# Varying a minibinder against a DUF86 protein

The target is a DUF86 domain-containing protein from Actinomycetota.

Target sequence: MTRDDQQRLLDILECVNDLAQISKLTLNDFLSNKIAQRAAERLLEIIGEAANSLGEEFKARHGGVEWRQLIALRHLLAHHYHRVDPQQIWIVITAQIPELVYSLGSDVR

Starting binder sequence: SMNDEEYIKEIEKEIEELVPSMPKDLAIALERAHEELKKAKTAEEKKRAISKMMYVLNVVKNFLAPPPKVKKIIEKILKLLEEMDALL

Co-folded model of the target and the binder:
Amino acid sequence: MTRDDQQRLLDILECVNDLAQISKLTLNDFLSNKIAQRAAERLLEIIGEAANSLGEEFKARHGGVEWRQLIALRHLLAHHYHRVDPQQIWIVITAQIPELVYSLGSDVR
Amino acid sequence: SMNDEEYIKEIEKEIEELVPSMPKDLAIALERAHEELKKAKTAEEKKRAISKMMYVLNVVKNFLAPPPKVKKIIEKILKLLEEMDALL
């Protein structure tokens, strides 16, 4: 793992910690909380930027992660004129982000 | 009553016990952040390194369901990091 990959991984882990706090809401509370929605969007954008910068060898070691999906979501979130459906954001933070962490935790078996 | 050097030494001892039980890339990230803490000269550098260590440890604790023995080591390191951060 390169020193750049190590820093991108730390950036991702910071965002994961913050998204975990948001995921403690219910879906209904999240859908009615614009501040939480905007925070989740920005955190996912940072994750996607870090994922885009990660080396191919690192991503190959974590092939269970949907890297292309995370990177593509960043592109959609960067366009301020087109909001991503908050129900879709909720699925990402409550299902896909934990799957990302599980894959990061699986390499040592 | 503990100074920065004493915190760093105690944290290092606990990390050495923890690392064999960590996922490989997360262990590397934790060790990198710990080396940054040991080399840090300013309060801001120390706070940044502490934050990075806490990000890794909290992910392991909250998402990866470590065994109780491993979880206790993580919680001890997190407490030491929080105490050190509060003094800066």

All structures and binding effects here are computed predictions, with no experimental measurements behind them.

## 1. A29→E

The starting binder serves as the first template. Its A29, in helix 2, rests against target L10. With A29→E, the design ranks far worse, and no reliable pose emerges. A carboxylate is probably costly to bury beside a leucine.

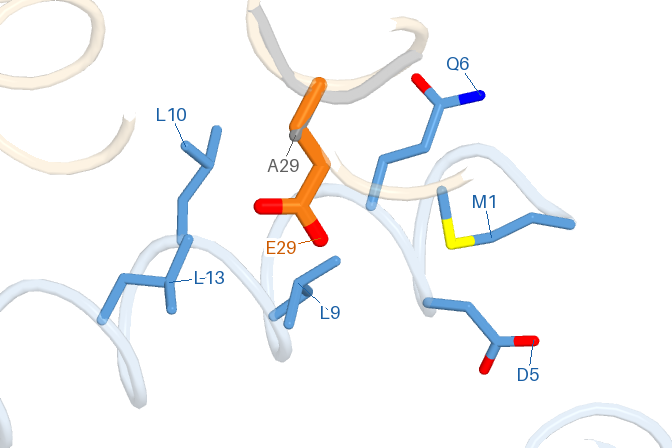
A29→E laid onto the earlier pose, with the old side chain gray, the new one orange, and target residues including Q6, L9 and L10 blue. Only one of the repeated predictions is pictured each time, with dashes for its possible hydrogen bonds; only those that persist from model to model count as bonds in the text.

## 2. L26→V

L26→V shortens a helix 2 side chain that touches target L13. The modelled interaction gets weaker, so leucine stays. Valine meets target L104 instead, and binder Y55 also loses contact with target L13, suggesting poorer coverage of this hydrophobic patch.

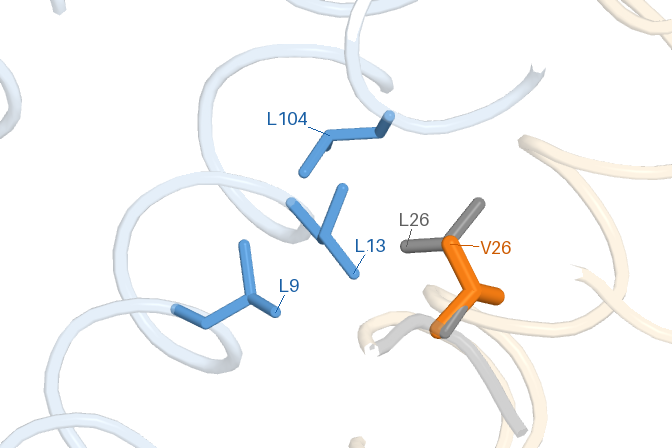
L26→V beside target L9, L13 and L104.

## 3. F63→W

Binder F63, in helix 3, lies across target V16, A20, P98 and V101. F63→W ranks about the same and is not kept. Tryptophan retains those partners and reaches target Y102, but the added surface seems to bring little.

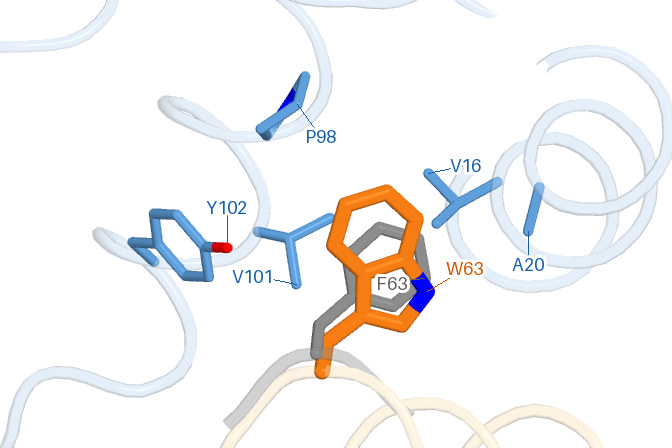
F63→W among target V16, A20, P98, V101 and Y102.

## 4. L26→Y and V56→M

This round pairs L26→Y in helix 2 with V56→M in helix 3, replacing residues that both touch target L13. The pair is predicted to destabilize the complex severely and is dropped.

Tyrosine contacts target L9, L13, L104 and G105 and hydrogen-bonds to the V101 backbone, while methionine stays on L13. Binder V59 gains target V16, but binder K52 and Y55 lose target L10 and L13, respectively. A buried hydroxyl or a crowded methionine could be responsible.

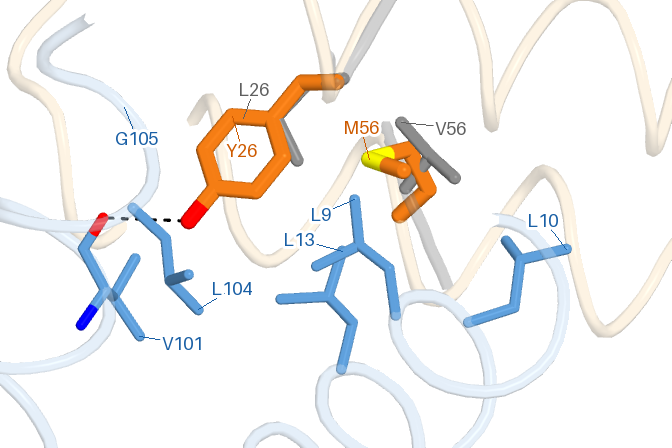
L26→Y and V56→M with target L9, L10, L13, V101, L104 and G105.

## 5. A29→L and R32→T

A29→L and R32→T both fall in helix 2. The alanine touches target L10. The arginine hydrogen-bonds to target Q6 and the R3 backbone, close to R3's own positive charge. The variant ranks better and becomes the template.

Leucine spreads over target M1, Q6, L9 and L10, while threonine only grazes Q6. Fuller hydrophobic packing and relief of charge repulsion may outweigh contacts lost elsewhere with target F58 and L13, though neither change can be credited alone.

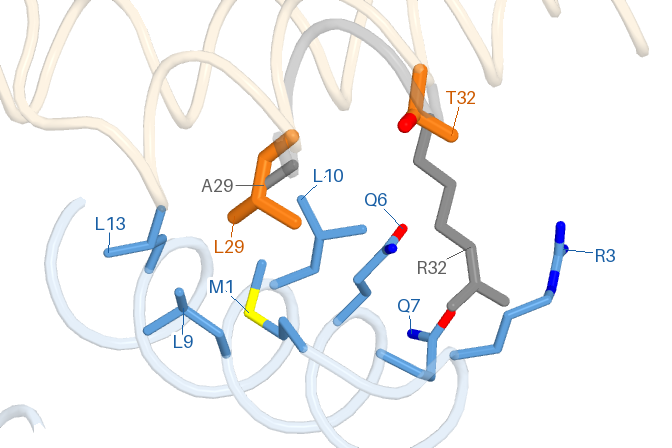
A29→L and R32→T facing target M1, R3, Q6, L9 and L10.

## 6. V59→M

Binder V59, in helix 3, sits against target L13. After V59→M, the design ranks far worse, and the template stands. No dependable pose is found, so crowding by the longer side chain is only a possible explanation.

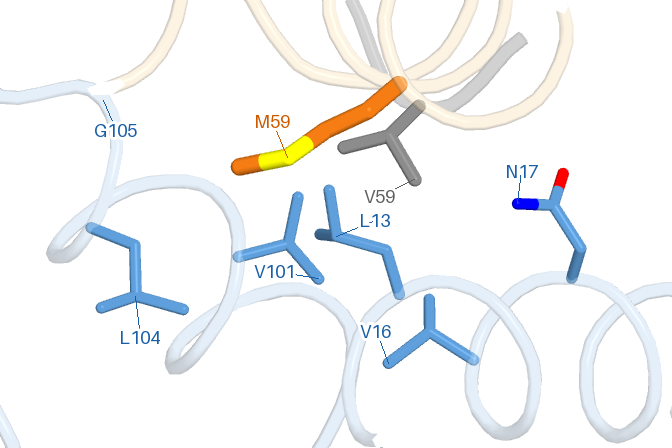
V59→M near target L13, V16, N17 and V101.

## 7. T32→D and V56→I

T32→D and V56→I alter lightly engaged residues: the threonine brushes target Q6, and the valine skims target L10 and L13. The modelled interaction gets much weaker, and neither change is kept.

Aspartate forms a salt bridge with target R3, and isoleucine presses on target L10. However, binder L29 loses target M1, binder K52 loses target L10, and binder Y55 loses its hydrogen bond to target E14. Extra bulk at position 56 may disturb its neighbors, which would fit round 4, but neither round isolates it.

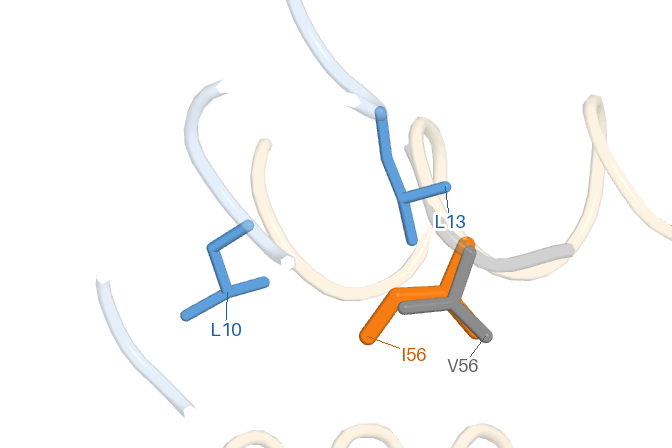
V56→I next to target L10 and L13.

## 8. Y55→T

Binder Y55, in helix 3, touches and hydrogen-bonds to target E14, and makes a backbone hydrogen bond with target N17. Y55→T is predicted to stabilize the complex and joins the template.

Threonine gives up the hydrogen bond to target E14 but fits against L13 and E14 and keeps the N17 bond. Binder T32 also gains a hydrogen bond to target Q6. The compact side chain may let the helices settle together more comfortably.

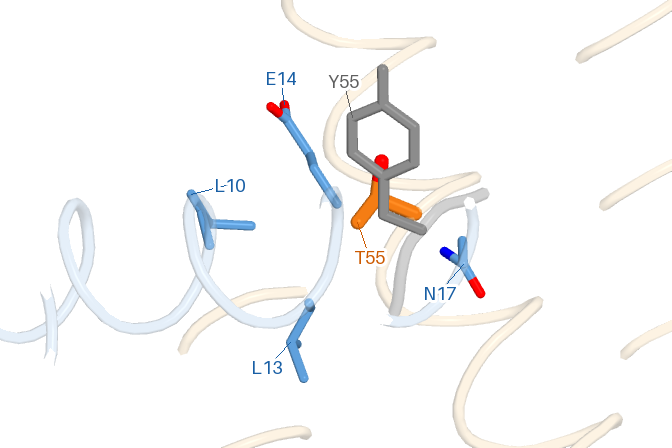
Y55→T opposite target L10, L13, E14 and N17.

## 9. I28→E

I28→E puts a charge on helix 2 where isoleucine touches target M1. The result ranks worse and is set aside. Glutamate still meets target M1 and adds a hydrogen bond to Q6, which probably fails to repay the cost of stripping water from the charge.

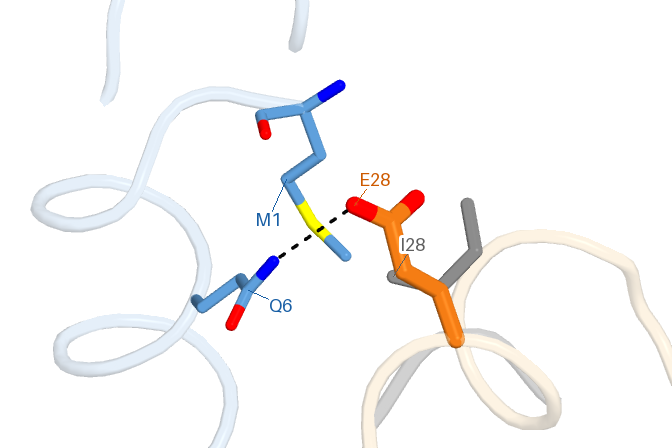
I28→E with target M1 and Q6.

## 10. L26→F

In the current template, binder L26 makes only faint contact with target L9 and L13. With L26→F, the modelled interaction gets stronger, and the change is carried forward.

The ring nestles among target L9, L13, L104 and G105, and binder I28 regains target Q6. Phenylalanine seems to fill a hollow that leucine and valine cannot span. It also lacks the hydroxyl of round 4's tyrosine, although that variant differs at other positions too.

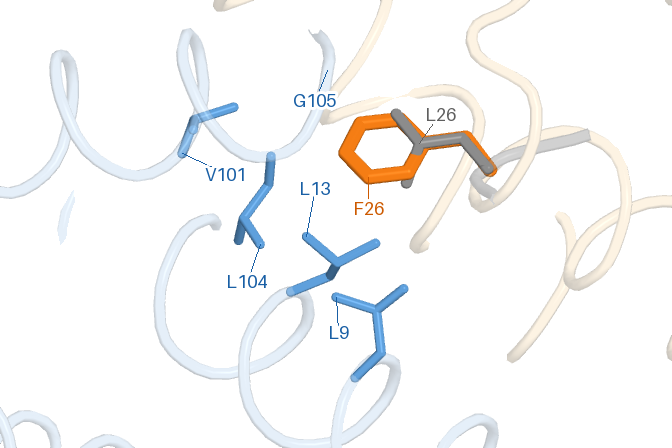
L26→F among target L9, L13, V101, L104 and G105.

## 11. T55→F

T55→F returns a ring to helix 3, where threonine contacts target L13, E14 and N17. This variant ranks far worse, so threonine remains.

Phenylalanine keeps target E14 and the backbone bond with N17 but loses L13. It offers neither threonine's compact fit nor tyrosine's hydrogen bond, and a wholly nonpolar ring likely suits the neighboring glutamate poorly.

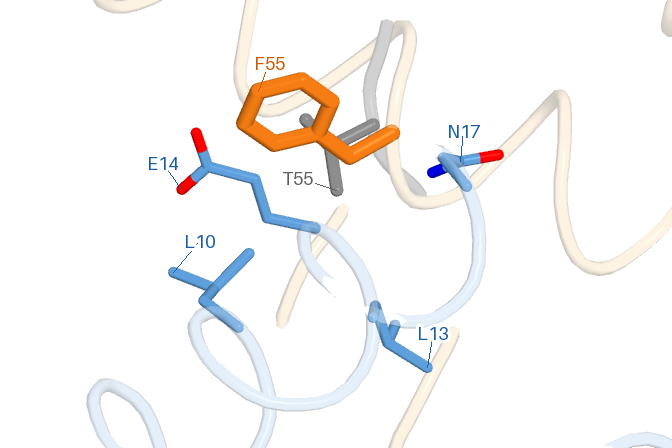
T55→F opposite target L10, L13, E14 and N17.

## 12. K9→E

Binder K9, in helix 1, has no lasting contact with the target. K9→E leaves the ranking essentially unchanged, and the template keeps lysine. Glutamate finds no steady partner either, so the reversed charge is presumably too remote to matter.

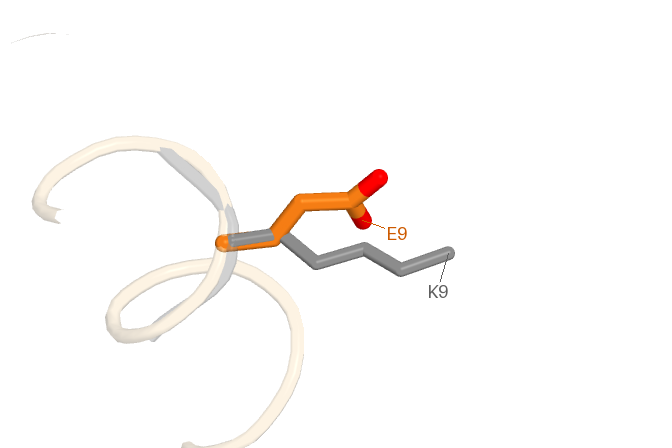
K9→E, with no target residue near enough to draw.

## 13. V59→Y

V59→Y places an aromatic side chain where valine meets target L13. The change is predicted to destabilize the complex and is discarded.

Tyrosine touches target L13 and V16 and hydrogen-bonds to the V101 backbone, but binder F63 and L64 both lose target V101. Taken with the methionine result, this suggests that larger residues here get in their neighbors' way.

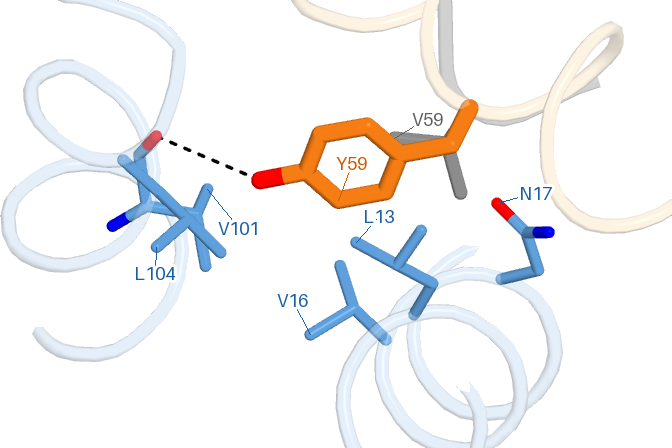
V59→Y near target L13, V16, N17, V101 and L104.

## 14. T32→Q

Binder T32 hydrogen-bonds to target Q6. Lengthening it with T32→Q gives a similar ranking, and the template holds. Glutamine only brushes target R3 and Q6, so threonine's hydrogen bond appears dispensable.

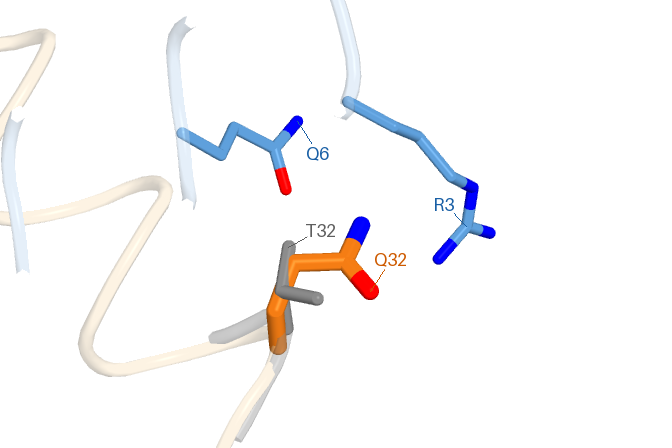
T32→Q beside target R3 and Q6.

## 15. L64→F

L64→F enlarges a residue in the loop after helix 3 that leans on target V101. The modelled interaction is about as strong as before, and leucine stays. The ring adds target Y102 and G105, but binder F26 loses that glycine, so gain and loss may cancel.

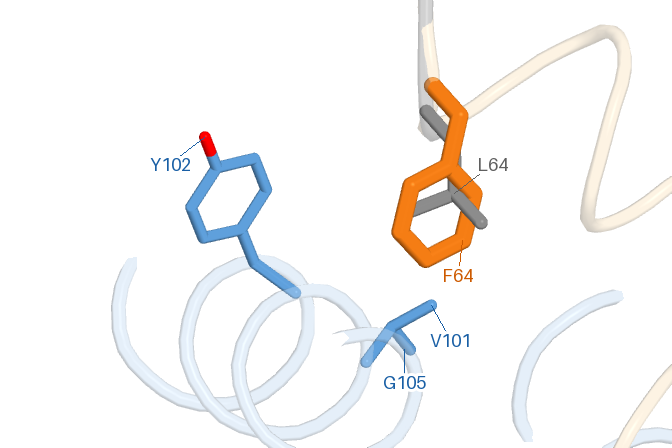
L64→F against target V101, Y102 and G105.

## 16. F63→Y

F63→Y adds a hydroxyl to the ring covering target V16, A20, P98 and V101. It ranks roughly level with the template and is not adopted. Tyrosine keeps these contacts and hydrogen-bonds to the target V16 backbone, while binder I28 loses target Q6. The new bond may simply replace one with water.

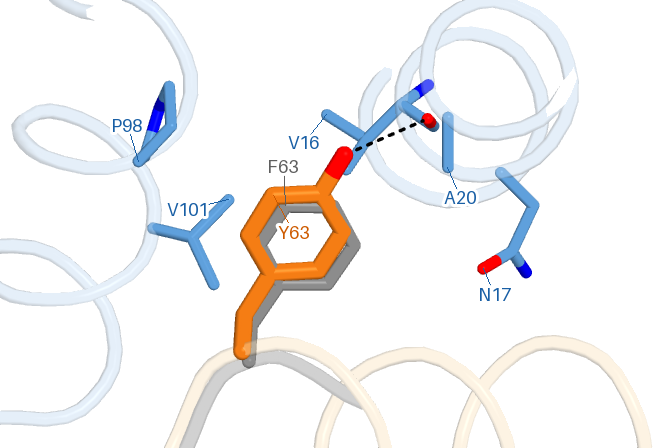
F63→Y among target V16, N17, A20, P98 and V101.

## 17. I28→L

Binder I28 now touches target M1 and Q6, and I28→L moves its branch point. Predicted stability hardly shifts, leaving isoleucine in place. Leucine has the same partners, which suggests, given the glutamate result, that nonpolar character matters more here than exact shape.

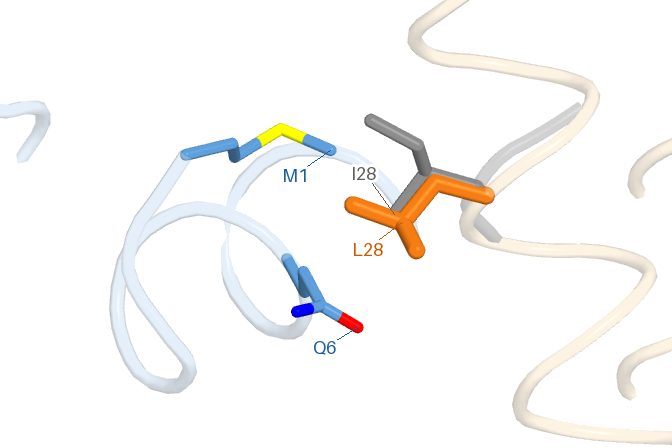
I28→L with target M1 and Q6.

## 18. K24→H

Binder K24, early in helix 2, lies against target D107 and makes a backbone hydrogen bond with it. K24→H ranks about the same and is not retained. Histidine loses the packing but keeps the bond, so the side chain probably contributes little.

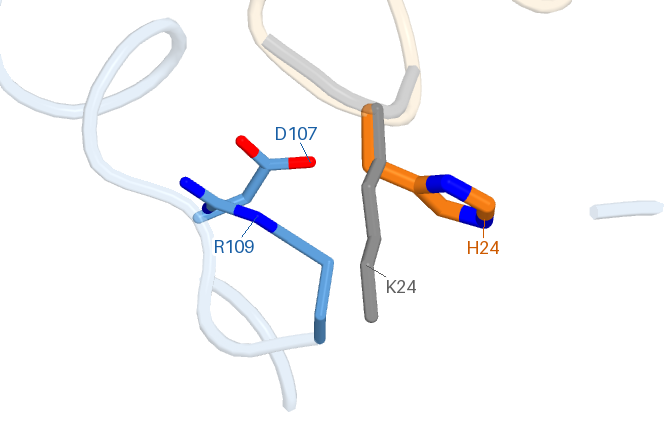
K24→H near target D107 and R109.

## 19. F63→V

F63→V removes the ring that spans target V16, A20, P98 and V101. The modelled interaction is largely unaffected, and the template is unchanged. Valine holds only target P98 and V101, but binder F26 picks up target V101 and binder V59 engages target V16 and N17, which may compensate.

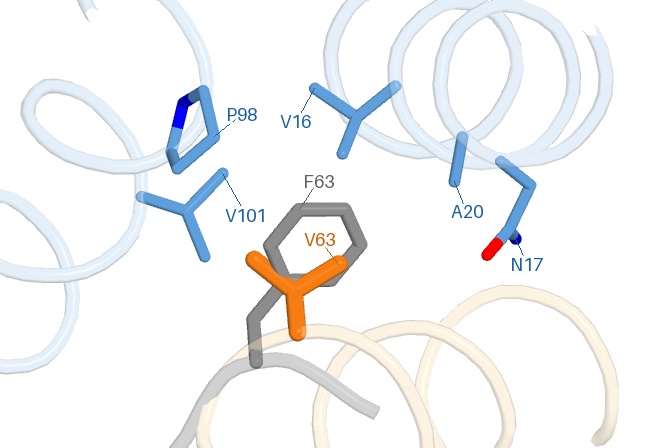
F63→V among target V16, N17, A20, P98 and V101.

## What this target wants from a binder

The best design is the round 10 template, carrying L26→F, A29→L, R32→T and Y55→T. It ranks far better than the start, and its interface is predicted with confidence.

Final binder sequence: SMNDEEYIKEIEKEIEELVPSMPKDFAILLETAHEELKKAKTAEEKKRAISKMMTVLNVVKNFLAPPPKVKKIIEKILKLLEEMDALL

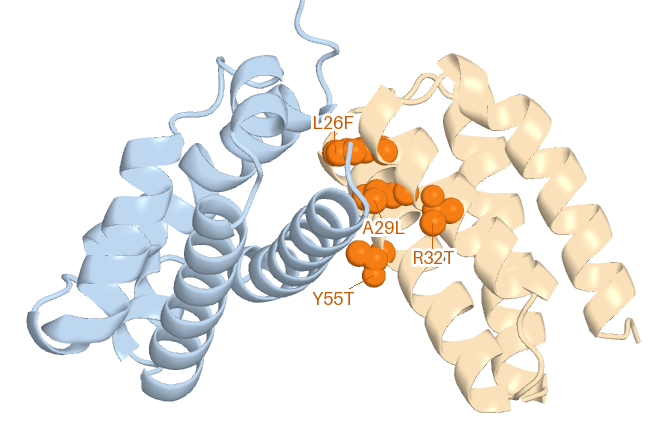
The final complex, with the target pale blue, the binder pale orange, and side chains that differ from the start as orange spheres.

The predictions favor a hydrophobic center built from binder helices 2 and 3 over target L9, L10, L13 and L104. On the binder, that means phenylalanine at 26, an aliphatic residue at 28, compact threonine at 55 and valine at 59. Leucine at 29 is favored together with a neutral polar residue at 32.

Polar contacts border this center. Binder D25 pairs with target R61 and H62, and binder E36 with target R3, although no round tests either. Binder positions 63 and 64 cover the patch around target V101 and accept the alternatives tried without clear gain.

The predictions disfavor glutamate at binder positions 28 and 29, valine at 26, rings at 55 and larger residues at 59. Enlarging position 56 is also suspect, though it is tried only alongside other changes. A new hydrogen bond or salt bridge is not expected to help when it comes at the expense of the surrounding packing.